# Redesigning an antibody Fv against a bacterial DUF4440 domain-containing protein

Target: MKYLLTIVMLSCLHVAVAQTKDEAAVGRAVESLRKAMIAADKAELSRLTAEKLSYGHSSGKVEDKAAFIQSLVSGQSDFVTIDLTDQTIAVTGGTAIVRHTLSAKSNDGGKPGTVHLHIMLAWSKEGGQWKLAGRQAVKIPQQ

Starting Fv, numbered sequentially along each chain: VH: QVQLQHSGGGLEQPGGSLRISCAASGFTVRSHWMSWVRQAPGKGLQWVSTISKAGGSTHYADSVRGRFTVSRDTSKNMVYLQMNSLRVEDTALYYCVKDYIPFDFWGQGTLVTVSS VL: DIQMTQSPATLSVSPGETVTLSCRASQSISEYLAWYRHKAGQAPMILVSGASTRASGAPARFSGSGYGTEFTLTITSLQSEDFAVYYCLQYNNVSRTFGQGTKVEVK

Predicted starting complex, target first:
């Protein structure tokens, strides 16, 4: 009984540590994505996204990986700043759901503006790396 | 302190080519849209060309499209305007401009003269 | 291209006066209009963006207004450095267009 209780306690600690590591890794991937979107860094955007990425805009437009990267690189979409708040990360196996509020200064096609959105990100662990598999934005109702 | 330092202006013949340059300091061209604006003698300001911050798109006024090419070297923090097939009407003072809240910081300009 | 028409072409005034400059667009540009002061021998200086937002570093005597196709710049209590040429700029699209300019000169 003593050794069984000790084994159970040690196994729970290893699971909790693994969950914390995955949450930290997803958090770092989110931060890397934020920076890459601001920089319009083609290589980094490609590294952080899954080949079958589905990227949903608040307008209802959906882009695949190639269109998402091209939109940022061309400046059709242009984030000057991105501030992420109220972030939650839920890891289940090789899947992570991230939610946050995005507030940004934009310059889409050279036309300055502001953006405020609720975002959901779906991350998938591929070969030990977290890659963005899906994103959906919705507009925040104005008061 | 933001500065835009021009170089490469001068005299050229019609049909000739010239490259003008703009060295930025106090900010990185990698992070900003950059534009060229010109003023011909006795005339107003005219937008010439724009490059997006990642360099993935370039835009030109109709009067220069196909003849001028905007480019950059982010390792040197430089913006360039390659001017080919020059015409007398391209004679102007050429400004390099930081383009966010539009044309918020201007260089002092470099003179390009095109004459026979 | 969107055409920008400024009026008057020339304005002769005394220091200390208040003046209003006009800019008309050939089609709606919403609020995407900027104003610049261009003094001889100097680079242009942005005064207003977004039709009515005074630029950082622009003196408080400058104010802009308008939306759509009709825009104004008001300069209160003209100073010696305000005798210059003023340009409006539309930036509703990447193909930016300047007005032809209004020269403000001493009477």
């Amino acid at each position: 009984m003593k050794y069984l209780l000790t084994i159970v306690m040690l196994s729970c600690l290893h699971v909790a540590v693994a969950q914390t590591k995955d949450e930290a890794a997803v958090g770092r991937a989110v931060e890397s994505l934020r920076k890459a979107m601001i920089a319009a860094d083609k290589a980094e955007l490609s590294r952080l996204t899954a080949e079958k990425l589905s990227y949903g805009h608040s307008s209802g437009k959906v882009e695949d990986k190639a269109a998402f990267i091209q939109s940022l690189v061309s400046g059709q979409s242009d984030f000057v700043t991105i501030d992420l708040t109220d972030q939650t990360i839920a890891v289940t196996g090789g899947t992570a759901i991230v939610r946050h509020t995005l507030s940004a200064k934009s310059n889409d096609g050279g036309k300055p503006g502001t953006v405020h959105l609720h975002i959901m990100l779906a991350w998938s662990k591929e070969g030990g790396q977290w890659k963005l598999a899906g994103r959906q934005a919705v507009k925040i109702p104005q008061q | 302190q933001v500065q835009l330092q021009h170089s490469g202006g001068g005299l050229e013949q019609p049909g000739g080519s010239l490259r003008i340059s703009c060295a930025a300091s106090g900010f990185t061209v990698r992070s900003h849209w950059m534009s060229w604006v010109r003023q011909a003698p006795g005339k107003g300001l005219q937008w010439v060309s724009t490059i997006s911050k990642a360099g993935g798109s370039t835009h030109y006024a109709d009067s220069v499209r196909g003849r001028f090419t905007v480019s950059r070297d982010t390792s040197k923090n430089m913006v360039y305007l390659q001017m080919n097939s020059l015409r007398v009407e391209d004679t102007a003072l050429y400004y390099c401009v930081k383009d966010y809240i539009p044309f918020d910081f201007w260089g002092q300009g470099t003179l390009v003269t095109v004459s026979s | 291209d969107i055409q920008m028409t400024q009026s008057p072409a020339t304005l002769s005034v005394s220091p200390g006066e208040t003046v209003t400059l006009s800019c008309r667009a050939s089609q709606s540009i919403s609020e995407y209009l900027a104003w610049y002061r261009h003094k001889a021998g100097q680079a242009p200086m942005i005064l207003v963006s977004g039709a009515s937002t005074r630029a950082s570093g622009a003196p408080a005597r400058f104010s802009g207004s308008g939306y759509g196709t009709e825009f104004t710049l008001t300069i209160t209590s003209l100073q010696s450095e305000d005798f210059a040429v003023y340009y409006c700029l539309q930036y509703n699209n990447v193909s930016r267009t300047f007005g032809q300019g209004t020269k403000v000169e001493v009477k």

Every structure and effect on binding described here was computed, not measured.

## Heavy-chain Ser52Gly + Lys53Gly + Ser57Thr and light-chain Val94Ile

These replacements were predicted to weaken binding greatly. In CDR-H2, Lys53 had formed a salt bridge with target Asp78 and hydrogen bonds to the backbone of target Ile38 and Phe79. Glycine kept none of these, and Thr57 lost serine's hydrogen bond to target Ser74. Removing the lysine was probably costly, though it was not tested alone.

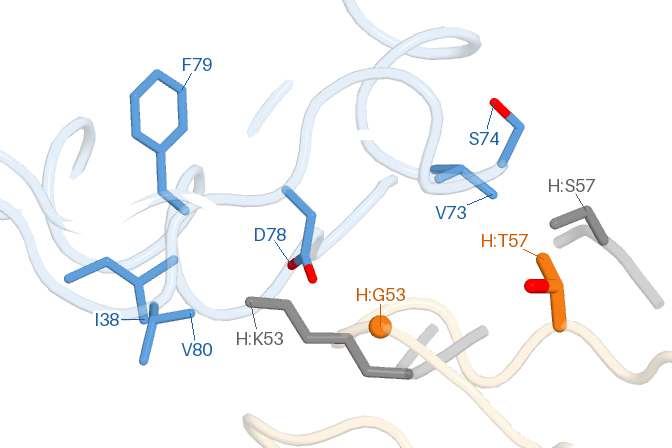
Heavy-chain Lys53Gly + Ser57Thr near target Ile38, Ser74, Asp78 and Phe79, with old side chains gray, new ones orange and target residues blue. Dashes in these pictures mark polar contacts in a single prediction; some don't hold up in repeat predictions, and the text doesn't count them.

## Light-chain Tyr32Thr

With Tyr32Thr, predicted binding was weaker than for the starting design. The CDR-L1 tyrosine had rested against target Lys111, while threonine met Pro112 instead. An aromatic ring may cover lysine's long hydrocarbon stem better than a short side chain can.

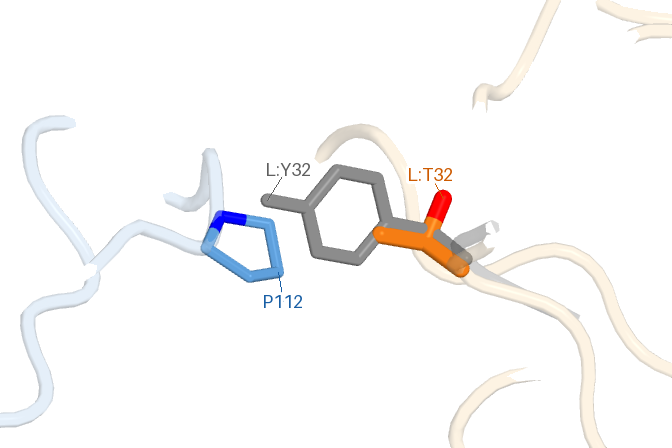
Light-chain Tyr32Thr beside target Pro112, with the old binder overlaid on the new pose.

## Heavy-chain Ser52Leu and light-chain Tyr91Asn + Asn92Arg

This mutant was predicted to bind much worse, and its position on the target was uncertain. In the starting design, CDR-L3 Tyr91 lay against target Pro112 and Asn92 sat near target Lys111. Arginine there might repel the lysine, but there were no reliable contacts to check.

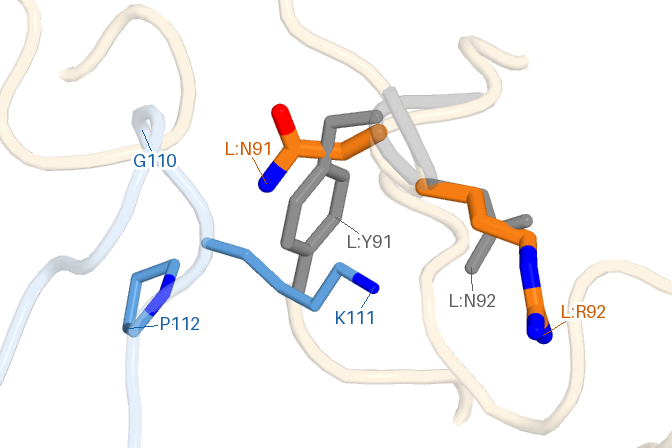
Light-chain Tyr91Asn + Asn92Arg superimposed on the earlier pose, near target Gly110, Lys111 and Pro112.

## Heavy-chain Gly56Phe + Ser57Gly and light-chain Tyr91Ile + Val94Ile

Together, these replacements were predicted to strengthen binding, and the mutant became the working design. In CDR-H2, Phe56 traded glycine's backbone hydrogen bond for nonpolar contact with Val73, in a target helix. Gly57 gave up serine's bond to target Ser74, and both new isoleucines only brushed the target. Burying the phenyl ring may have helped, but the contacts did not clearly explain the gain.

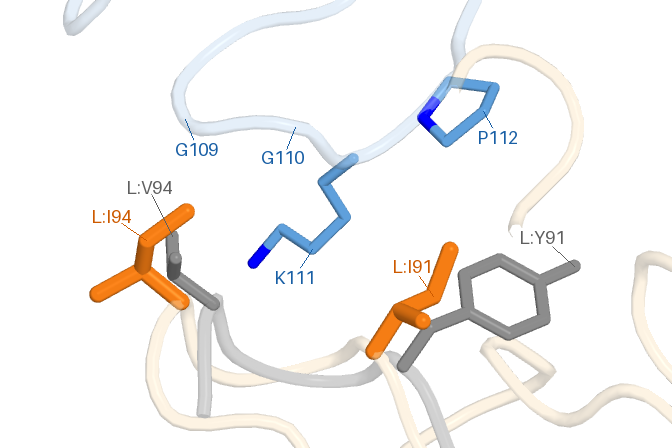
Light-chain Tyr91Ile + Val94Ile beside target Gly109, Gly110, Lys111 and Pro112.

## Heavy-chain Phe56Val + Tyr100Trp and light-chain Ile94His + Arg96Asn

Predicted binding was far weaker for this mutant, which could not be placed reliably. It altered the Phe56 ring against target Val73, the CDR-H3 Tyr100 ring against target Val80 and Asn107, and the Arg96 side chain that bonded to the backbone of target Gly110. Any of these could have mattered.

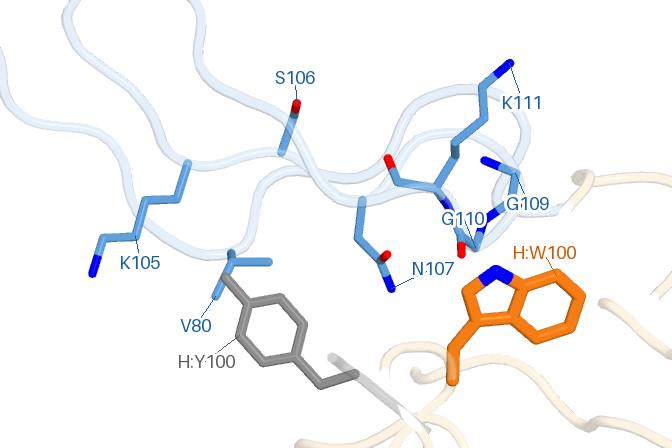
Heavy-chain Tyr100Trp superimposed on the earlier pose, near target Val80, Asn107 and Gly110.

## Light-chain Ile91Tyr + Asn92Asp + Ile94Trp

This CDR-L3 combination was predicted to bind worse. Asp92 added a salt bridge to target Lys111, and Trp94 covered target Gly109 and Gly110. However, heavy-chain Trp33 lost contact with those glycines, and light-chain Arg96 lost its bond to Gly110. The bulky new tryptophan may have displaced established partners of this target loop.

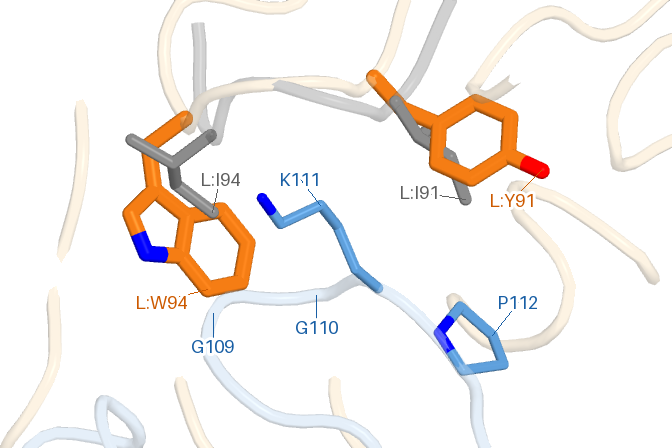
Light-chain Ile91Tyr + Ile94Trp beside target Gly109, Gly110, Lys111 and Pro112.

## Heavy-chain Lys53Arg

On its own, Lys53Arg was predicted to strengthen binding, and it joined the working design. Arginine kept the salt bridge to target Asp78 and the backbone bonds to Ile38 and Phe79, while also lying against Asp78 and Val80. Its broad, flat guanidinium group probably suited this cluster of oxygen atoms better.

The neighbors shifted too. Heavy-chain Phe56 moved from target Val73 to Ala40, while heavy-chain Gly57 and His59 gained hydrogen bonds to the backbone of target Val73 and Ser74, respectively.

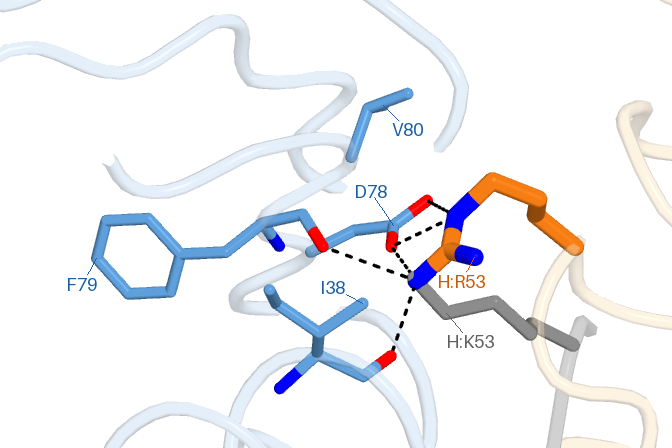
Heavy-chain Lys53Arg among target Ile38, Asp78, Phe79 and Val80.

## Heavy-chain Ser52Asp + Arg53Lys + Phe56Leu + His59Tyr

Predicted binding was much weaker with these CDR-H2 replacements. Asp52 gained a hydrogen bond to target Gly75, but Lys53 lost arginine's contact with Val80, Leu56 met Val73 instead of Ala40, and Tyr59 sat less closely against Ser74. Light-chain contacts with target Lys111 also loosened. Undoing the arginine probably contributed, and a new negative charge near target Asp78 may have too.

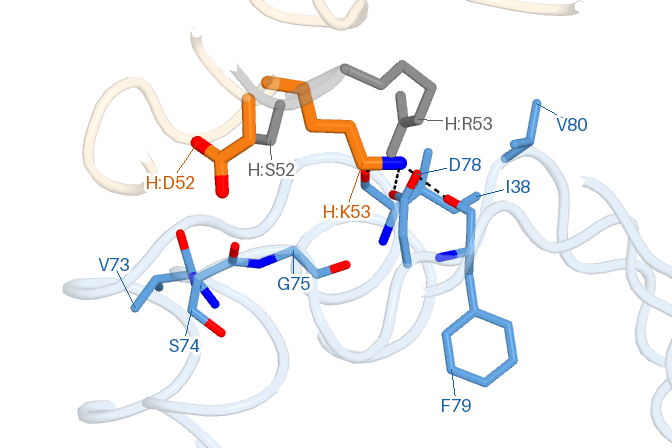
Heavy-chain Arg53Lys + Ser52Asp near target Ile38, Gly75, Asp78 and Val80.

## Heavy-chain Gly57Leu

Gly57Leu alone was predicted to weaken binding sharply. Glycine's backbone hydrogen bond to target Val73 disappeared, and leucine only grazed Ser74. Heavy-chain Arg53, Phe56 and His59 also lost contacts. A large side chain here seemed to stop the loop from settling against the helix.

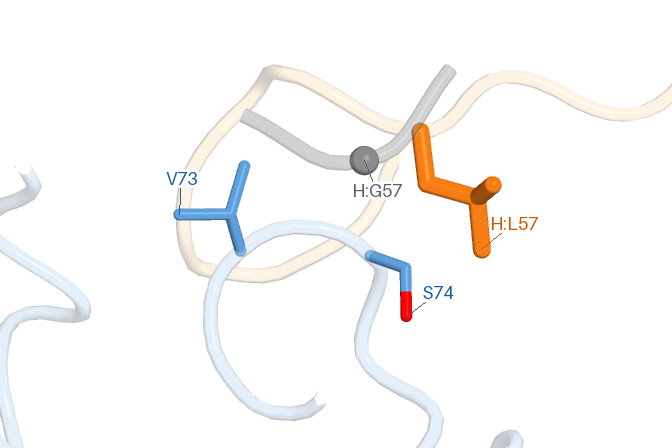
Heavy-chain Gly57Leu beside target Val73 and Ser74.

## Heavy-chain Arg53Phe

The Arg53Phe mutant was predicted to bind far worse and had no dependable binding geometry. A phenyl ring can neither pair with target Asp78 nor donate hydrogen bonds to Ile38 and Phe79. The site evidently favored arginine's charge and donors over bulk alone.

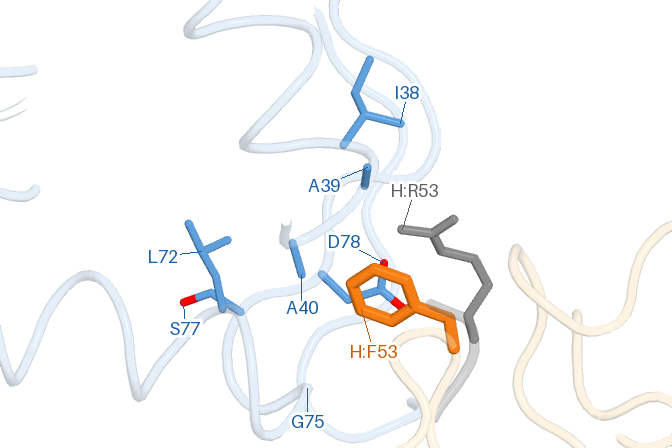
Heavy-chain Arg53Phe near target Ile38, Ala39, Ala40 and Asp78.

## Heavy-chain Arg53Lys + Gly57Arg and light-chain Asn92Arg

This set was also predicted to weaken binding greatly, leaving the Fv's placement unresolved. It undid Arg53, put a long side chain where Gly57 had bonded to target Val73, and added positive charge where Asn92 had bonded to target Lys111. Each was a plausible liability.

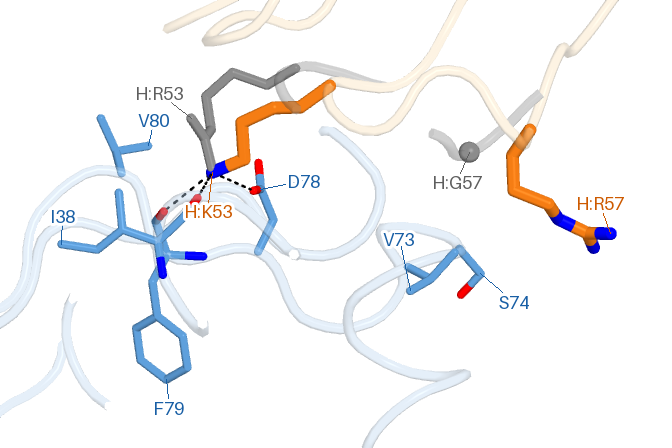
Heavy-chain Arg53Lys + Gly57Arg near target Val73, Ser74, Asp78 and Phe79.

## Heavy-chain Ser52His + Arg53Lys and light-chain Ile91Tyr

For this mutant, predicted binding was weaker. His52 made hydrogen bonds to target Val73 and Asp78, where serine had made only glancing contact with the target. Yet Lys53 no longer lay against Asp78 and Val80, Tyr91 drew away from Lys111, and heavy-chain Phe56 left Ala40. The added bonds apparently did not compensate.

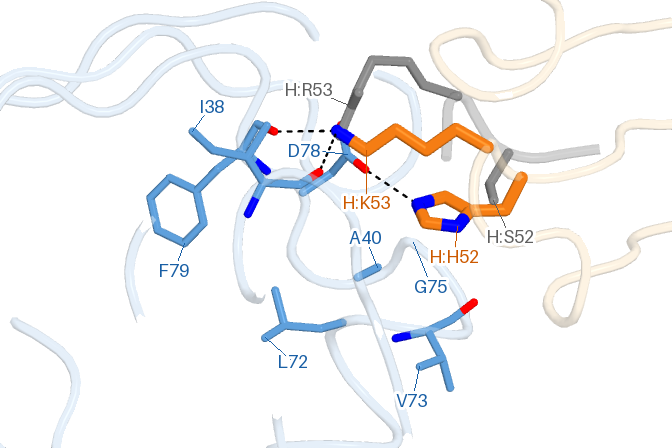
Heavy-chain Arg53Lys + Ser52His near target Ile38, Val73, Gly75 and Asp78.

## Heavy-chain Ile101Ala + Pro102Ser and light-chain Ile91Tyr

This mutant was predicted to bind better and became the working design. In CDR-H3, Ile101 had only skimmed target Pro112. Ala101 nestled against it and formed a backbone-to-backbone hydrogen bond with target Gly110. Ser102 made little contact, and Tyr91 met target Lys111 as isoleucine had. A smaller side chain and the removal of a rigid proline may have let the loop approach more closely, though neither was tested separately.

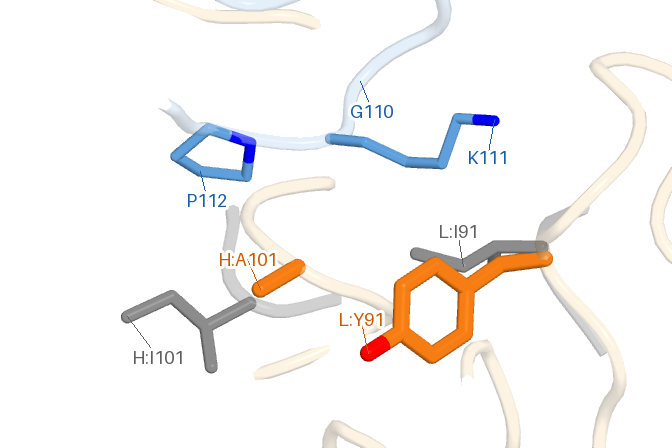
Heavy-chain Ile101Ala and light-chain Ile91Tyr beside target Gly110, Lys111 and Pro112.

## Heavy-chain Arg53Lys + Phe56Gly and light-chain Ile94Val

Restoring these starting residues was predicted to weaken binding substantially. Gly56 regained its backbone bond to target Val73 but gave up Ala40, Lys53 lost Val80, and Val94 no longer reached Gln76. Heavy-chain His59 and Ala101 lost their hydrogen bonds as well, suggesting that the fit had changed across the interface.

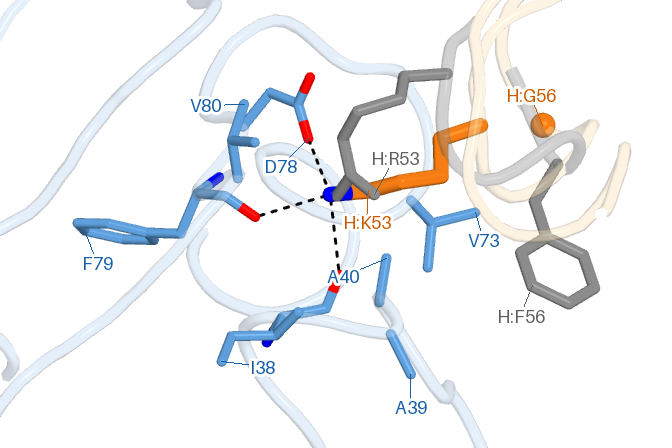
Heavy-chain Arg53Lys + Phe56Gly near target Ala40, Val73, Asp78 and Val80.

## Heavy-chain Ser52His + Phe56Gly + Asp99Asn + Ala101Ser

These replacements left predicted binding far weaker. His52 again bonded to target Asp78, but heavy-chain Arg53 lost its close fit against Asp78 and Val80, perhaps through competition. Gly56 lacked the ring that had met target Ala40, Ser101 lost the backbone bond to Gly110, and Asn99 had no lasting target contact.

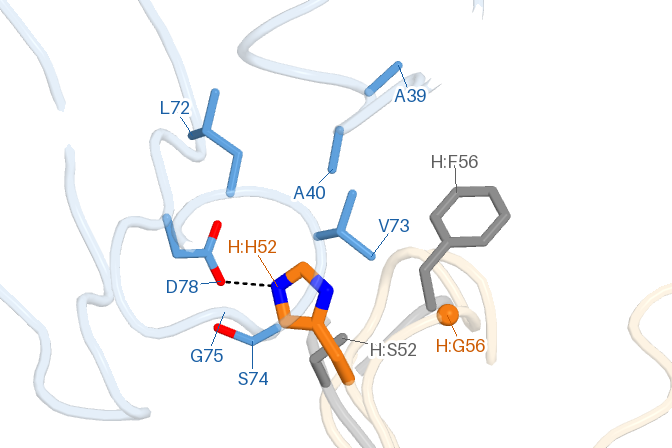
Heavy-chain Ser52His + Phe56Gly near target Ala40, Val73, Gly75 and Asp78.

## The final design

The best design carried heavy-chain Lys53Arg + Gly56Phe + Ser57Gly + Ile101Ala + Pro102Ser and light-chain Val94Ile, with light-chain position 91 back at tyrosine. It was predicted to bind far better than the starting Fv, with a confidently modelled interface.

Final sequence: VH: QVQLQHSGGGLEQPGGSLRISCAASGFTVRSHWMSWVRQAPGKGLQWVSTISRAGFGTHYADSVRGRFTVSRDTSKNMVYLQMNSLRVEDTALYYCVKDYASFDFWGQGTLVTVSS VL: DIQMTQSPATLSVSPGETVTLSCRASQSISEYLAWYRHKAGQAPMILVSGASTRASGAPARFSGSGYGTEFTLTITSLQSEDFAVYYCLQYNNISRTFGQGTKVEVK

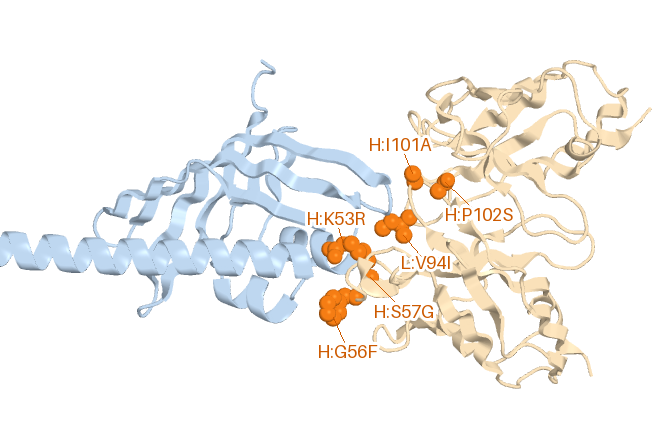
The final complex, with the target pale blue, the binder pale orange and side chains that differ from the start as orange spheres.

## What this target wants from a binder

The clearest predicted preferences were in heavy-chain CDR-H2. Position 53 favored arginine, which paired with target Asp78 and bonded to the Ile38 and Phe79 backbone. Position 57 favored glycine over leucine, apparently allowing a close approach to target Val73. Phe56 against target Ala40 and His59 against Ser74 completed this patch, although neither was tested alone.

Along target Gly109 to Pro112, the predictions favored backbone hydrogen bonds flanked by aromatic rings. Heavy-chain Ala101 and light-chain Asn92 and Arg96 supplied the bonds. Heavy-chain Trp33 and Tyr100 and light-chain Tyr32 and Tyr91 supplied the rings, while light-chain Ile94 touched target Gln76 and Gly109.

The predictions argued against removing the charge at heavy-chain 53, adding bulk at heavy-chain 57 or shrinking light-chain Tyr32. Replacements of heavy-chain Ser52, and light-chain Arg92 or Trp94, appeared only in combinations predicted to bind worse, so the case against them was less direct. A new hydrogen bond or salt bridge was often not enough when existing contacts were lost along with it.